Interviewer: A tryptophan on one of the target's helices stands out in this site. What surrounds it, and how does the nanobody meet it? The target is a U-box domain-containing protein from Adineta steineri.

Target sequence: MENFKSLTCPITLARFIEPVIGSDCHTYERSAIVEWLQKHQTSPMTCQLMSIDSLRPNLAIKNLIDEISEITKTHQNSIPTDITPQIISDRPPPIPPRQSSKSINLDFR

Starting nanobody: QVQLQESGGGLVQPGGSLRLSCAASGFTVSDSLITWVRQAPGEGREWVSYIGATVDTPYYADSVKGRFTIARDNVKNTLYLLMDSLKSDDTAVYYCARFEPRSSRSRGGGLSFVWGQGTQVTVSS

Predicted complex (target, then binder):
Amino acid sequence: MENFKSLTCPITLARFIEPVIGSDCHTYERSAIVEWLQKHQTSPMTCQLMSIDSLRPNLAIKNLIDEISEITKTHQNSIPTDITPQIISDRPPPIPPRQSSKSINLDFR
Amino acid sequence: QVQLQESGGGLVQPGGSLRLSCAASGFTVSDSLITWVRQAPGEGREWVSYIGATVDTPYYADSVKGRFTIARDNVKNTLYLLMDSLKSDDTAVYYCARFEPRSSRSRGGGLSFVWGQGTQVTVSS
């Protein structure tokens, strides 16, 4: 199967990791749409009001993505039980050393 | 006029490092979802990384995780991609893209992105 647009988030272009469907009937990556709605409170597709509470997992797409991931891991043997993709974003990632031009700072580690 | 301009690409040896910049004009990077995508010769586009507009949580493709770092500088209105431990498979044109929710999306417009011109990264001995 080719690089399907149905497997990528329409607002980040990232392959889905945790696909959610909004009340606008569009599917997004959860982290991206949550962050969008915290700032805009509207669907990025329709510009109508939409809330974070209206998001629901898109289990069909999630299951398809997990199946594809297991097929590629079979080529590579078992999946490490490490955090796959990671970063499930439940905490900030480590700050890289070459980010001095960035205003952030270490206080958030 | 909303624009993105990538810079910082170049030729580098395997194991080397580069920092790409995506300079934005006409909009504020802190208000936008901006993503890095790359395209190697003869291949389709591959997503690399994005960072959220409000919460600075970065996300990476598996192929670059642990080696690349995305960062946003709101003072310079610029997004960076810091690339370490480069490999020949990282050779590509790197683009940044911004999702455009309002300017080209009249009601019937659907999804729209503003793309930069791209910057070439070549990793070769």

Designer: That is target W36, on a helix with E35 and K39. Nearby target loops supply P10 through A14, P44 and M45. The nanobody's CDR3 covers much of this largely nonpolar surface, while CDR1 and CDR2 hydrogen-bond to the helix. All structures and binding outcomes here are computed, not measured. Numbering runs sequentially along each chain, without an antibody scheme, and each mutant is compared with the template, the best nanobody so far.

Interviewer: What does Y59->L/F99->Y do?

Designer: It is predicted to destabilize the complex. In the template, Y59 in CDR2 hydrogen-bonds to target S31, and F99 in CDR3 rests against target I11, W36 and P44. The mutant has no reliable pose. Losing a hydrogen bond or pushing a hydroxyl into a nonpolar patch could each be responsible.

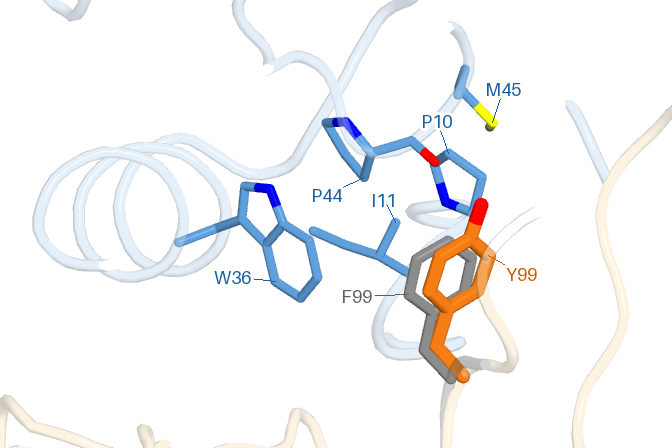
F99->Y overlaid on the template's pose near target I11, W36 and P44, with the old side chain gray, the new one orange and target residues blue. Throughout, dashed lines are the polar contacts of just the one model drawn; some don't hold up in repeat predictions, and the text doesn't count them.

Interviewer: And L33->E/L111->Y?

Designer: Computed binding goes down. L33 in CDR1 contacts target I11 and W36, while L111 in CDR3 meets target P10 and M45. The mutant's placement is uncertain, but these greasy surfaces may suit neither a carboxylate nor a bulkier ring.

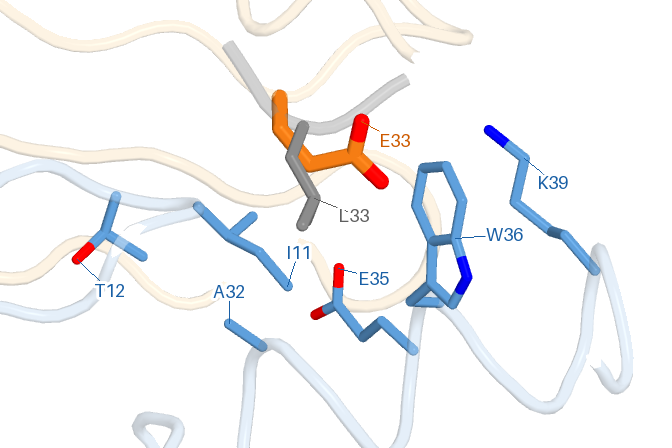
L33->E near target I11, E35 and W36.

Interviewer: How does T54->S/R107->Y fare?

Designer: It scores level with the template, which stays. In CDR2, serine keeps the backbone hydrogen bond to target E35 but loses threonine's packing against target K39. Neither residue at CDR3 position 107 makes a lasting contact.

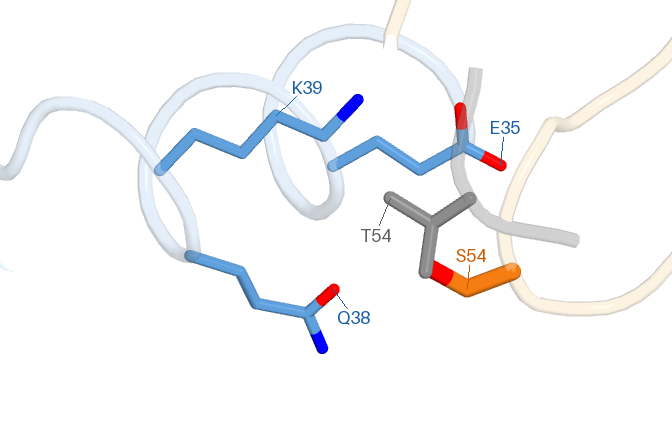
T54->S beside target E35, Q38 and K39.

Interviewer: What about T35->S/Y50->L?

Designer: The predicted effect is negative. T35 in CDR1 hydrogen-bonds to the target's T12 backbone and touches its T12 and L13. Y50 in CDR2 covers target T12 and A14 and hydrogen-bonds to target S31. No dependable pose emerges, perhaps because smaller side chains leave gaps.

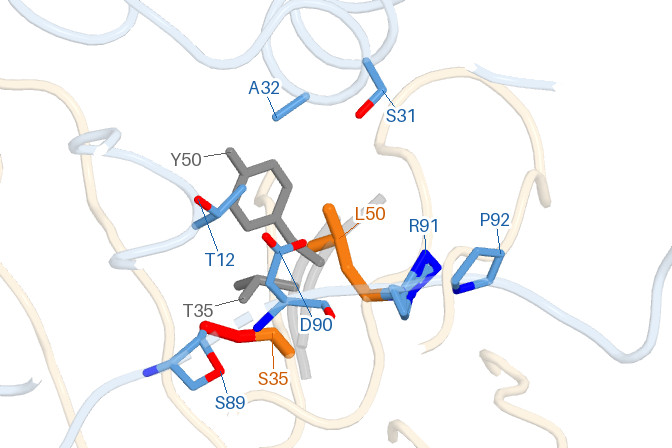
Y50->L and T35->S with target T12, S31, A32 and P92.

Interviewer: And Y50->R/F113->N?

Designer: This mutant is expected to be a weaker binder. It removes both the Y50 ring and the F113 ring in CDR3, which lies against target P10, I11 and L13. The new contacts cannot be assigned, though polar replacements plausibly cover these surfaces poorly.

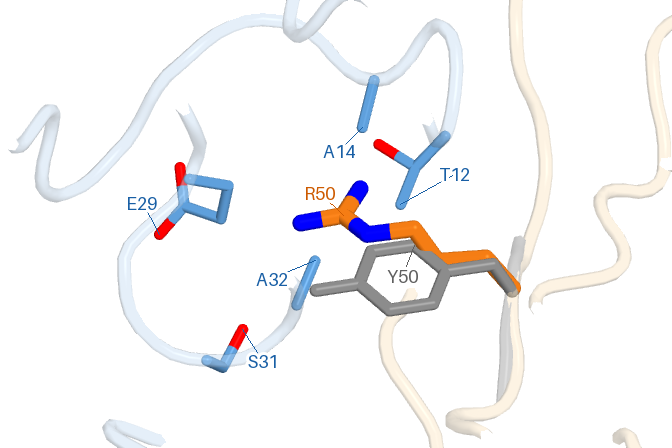
Y50->R overlaid on the template's pose near target T12, A14 and S31.

Interviewer: What happens with Y50->T/R107->L?

Designer: It scores below the template, without a trustworthy pose. Binder R107 has no steady contact to lose, so suspicion falls on threonine being too short to replace Y50, although the pair does not isolate that.

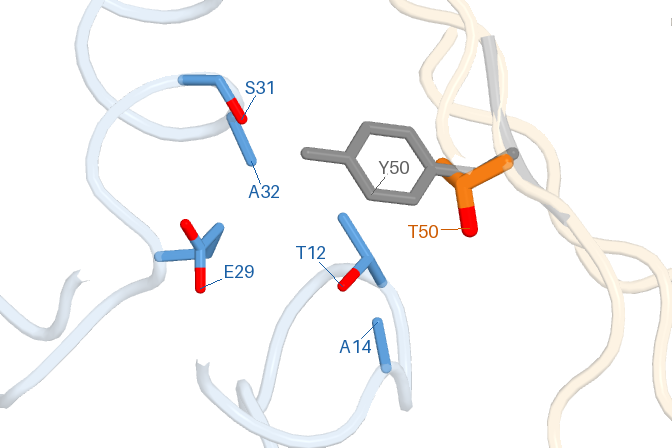
Y50->T overlaid on the template's pose near target T12, A14 and S31.

Interviewer: How about S32->K/F113->H?

Designer: Computed binding goes up, and this becomes the template. H113 still lies against target L13, and trades phenylalanine's packing on target P10 and I11 for hydrogen bonds to their backbone. In CDR1, K32 grazes target W36 and H40, where serine had no steady contact. The pose shifts, moving binder L33 from target I11 to T12. Satisfying the loop's backbone may help, but either substitution could contribute.

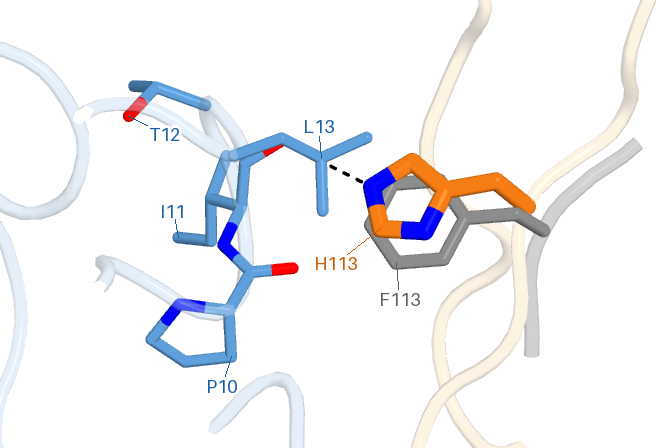
F113->H beside target P10, I11 and L13.

Interviewer: What does T35->Y/T54->K do?

Designer: It is predicted to destabilize the complex severely. Binder T35 sits against target T12 and L13, and binder T54 against target E35. The mutant cannot be placed reliably. Tyrosine may be too large for position 35, though lysine could share the blame.

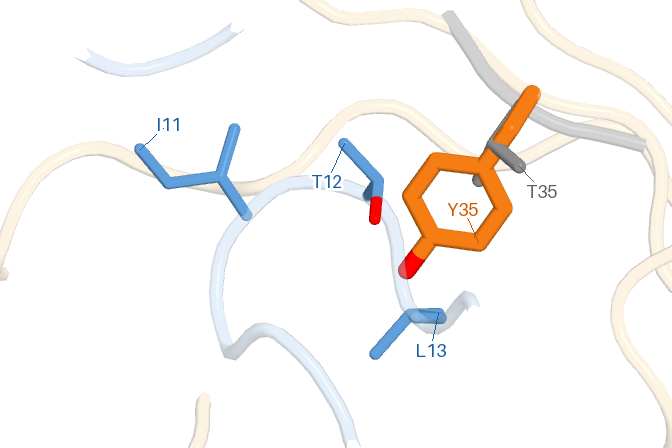
T35->Y overlaid on the template's pose near target I11, T12 and L13.

Interviewer: And T54->Y/R102->Y?

Designer: Computed binding is about unchanged, so the template stays. Y54 leans on target E35 and K39 but gives up the backbone hydrogen bond. In CDR3, Y102 keeps arginine's backbone bond to target P44 and contact with M45, and also reaches target C47. Gains and losses may cancel.

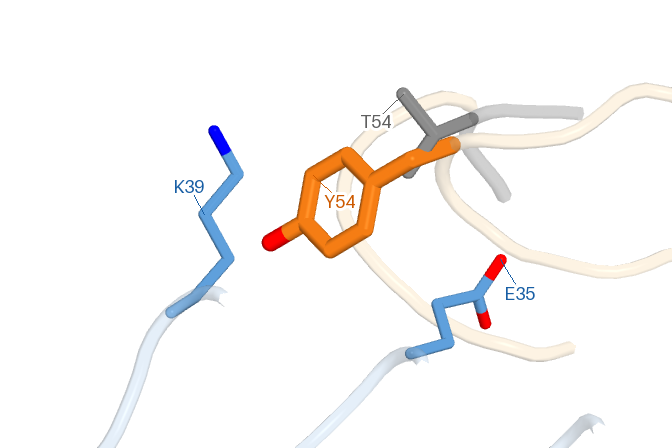
T54->Y near target E35 and K39, with the template overlaid on the new pose.

Interviewer: What comes of L111->I/H113->Y?

Designer: The predicted effect is positive, and both substitutions carry forward. I111 keeps target M45 but loses P10, while Y113 retains the target's L13 contact and P10 backbone bond but loses the I11 bond. As the pose shifts, binder P101 gains target P44 and binder T35 leaves target L13. These contacts do not readily explain the gain.

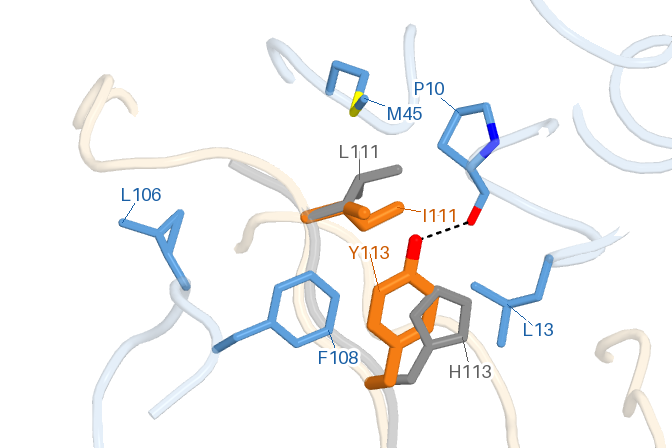
H113->Y and L111->I near target P10, L13 and M45, with the template overlaid on the new pose.

Interviewer: How does F99->P/I111->L compare?

Designer: It scores below the template. F99 sits against target I11 and P44, whereas proline only brushes target I11 and W36. L111 leaves target M45 for P10, I11, W36 and P44, apparently without compensating for the missing ring. Binder S30 and V55 also lose backbone bonds to the helix, and binder K32 nears the like charge of target K39.

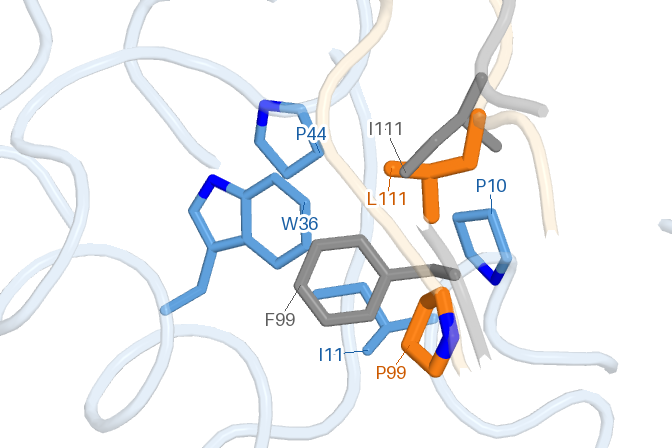
I111->L and F99->P near target P10, I11, W36 and P44, with the template overlaid on the new pose.

Interviewer: And R102->S/Y113->H?

Designer: This pair is predicted to stabilize the complex and becomes the template. Serine preserves arginine's hydrogen bonds to the target's P44 and M45 backbone while dropping its C47 contact, so a long side chain seems unnecessary. H113 regains the target I11 backbone bond, and binder I111 adds target P10 and P44. The gain comes despite binder D31 losing its salt bridge to target K39, and belongs to the pair.

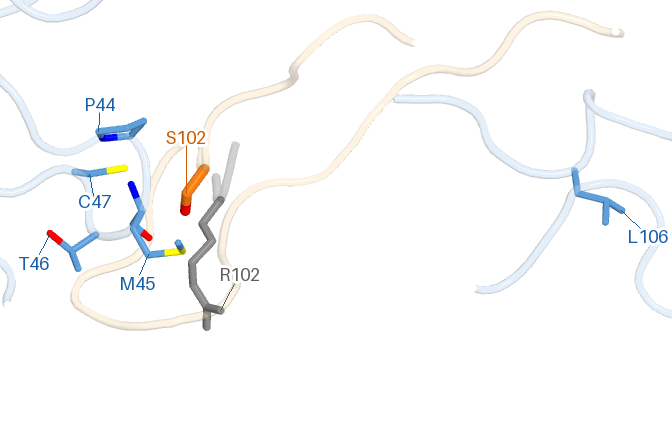
R102->S beside target P44, M45 and C47.

Interviewer: What about L33->T/S112->D?

Designer: Computed binding goes down. Threonine touches target T12 as leucine does, and CDR3 position 112 has no steady contact either way. Binder T54 gains packing against target E35, but binder S30 loses its backbone bond to target K39. That loss, or reduced nonpolar bulk, may matter.

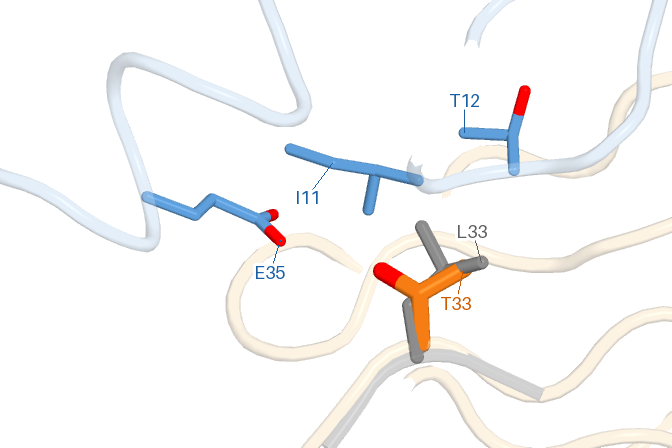
L33->T near target I11, T12 and E35, with the template overlaid on the new pose.

Interviewer: What does F99->V/S102->K give?

Designer: It is expected to be a much weaker binder. Valine keeps target I11 and W36 but misses P44. Lysine touches target C47, losing serine's bonds to target P44 and M45. Binder P101 also leaves target P44, and binder V55 loses its bond to target E35. New contacts elsewhere apparently cannot offset releasing the target's P44 loop.

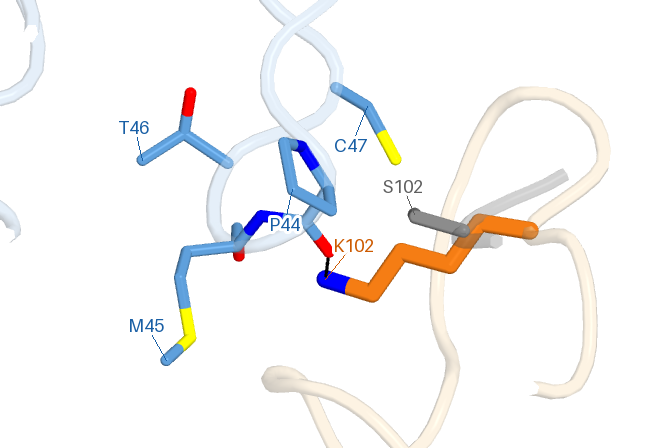
S102->K near target P44, M45 and C47, with the template overlaid on the new pose.

Interviewer: And T35->Q/I111->Q?

Designer: The predicted effect is strongly negative. Binder T35 hydrogen-bonds to the target's T12 backbone, and binder I111 nestles against target P10, P44 and M45. With no credible mutant pose, I can only infer that glutamine is too long for the former site or too polar for the latter.

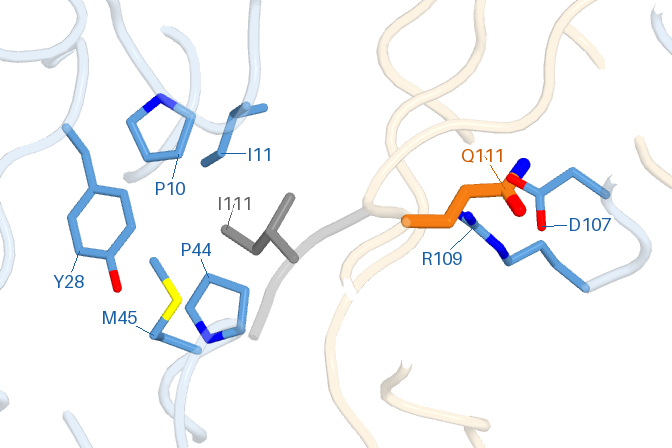
I111->Q overlaid on the template's pose near target P10, P44 and M45.

Interviewer: How does D31->E/G108->S fare?

Designer: It scores about the same, and is not kept. Either acid at CDR1 position 31 only skims target K39, and CDR3 position 108 makes no persistent contact before or after.

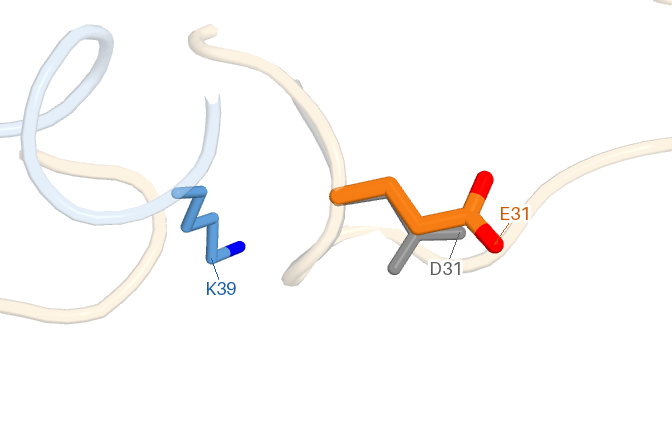
D31->E near target K39, with the template overlaid on the new pose.

Interviewer: Which design ranks highest overall?

Designer: The one carrying S32->K/R102->S/L111->I/F113->H. It scores far above the start, with a confidently predicted interface in which binder K32 rests against target W36.

Its sequence: QVQLQESGGGLVQPGGSLRLSCAASGFTVSDKLITWVRQAPGEGREWVSYIGATVDTPYYADSVKGRFTIARDNVKNTLYLLMDSLKSDDTAVYYCARFEPSSSRSRGGGISHVWGQGTQVTVSS

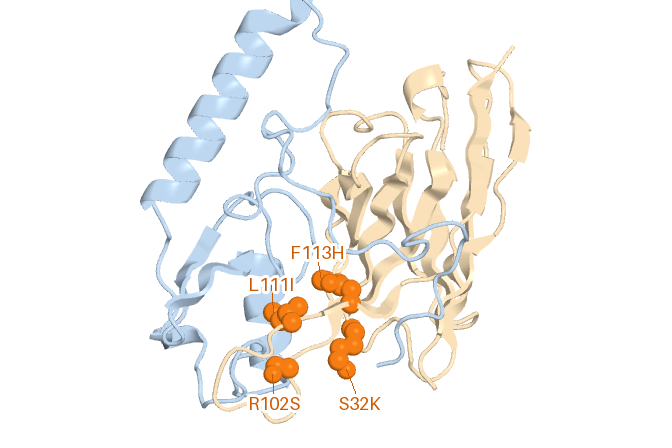
The final complex, with the target pale blue, the binder pale orange and side chains that differ from the start as orange spheres.

Interviewer: So what does this target want from a binder?

Designer: The predictions favor nonpolar cover for target P10, I11, W36, P44 and M45, supplied by the binder's aromatic F99, P101 and aliphatic I111. Around that, they favor hydrogen bonds to the target's loop backbones: compact T35 to target T12, S102 to target P44 and M45, and H113, a ring able to donate a bond, to target P10 and I11. The binder's aromatic Y50 and framework W47 and W115 cover target T12 through A14. Backbone bonds hold the helix, from binder 53 through 55 to target E35 and from binder S30 to target K39.

Binder positions 31, 54, 107 and 108 tolerate some changes. The predictions argue against replacing T35, Y50 or F99, making positions 33 or 111 polar, or loosening the hold on the target's P44 loop. Since every substitution comes paired with another, these single-position preferences remain inferences.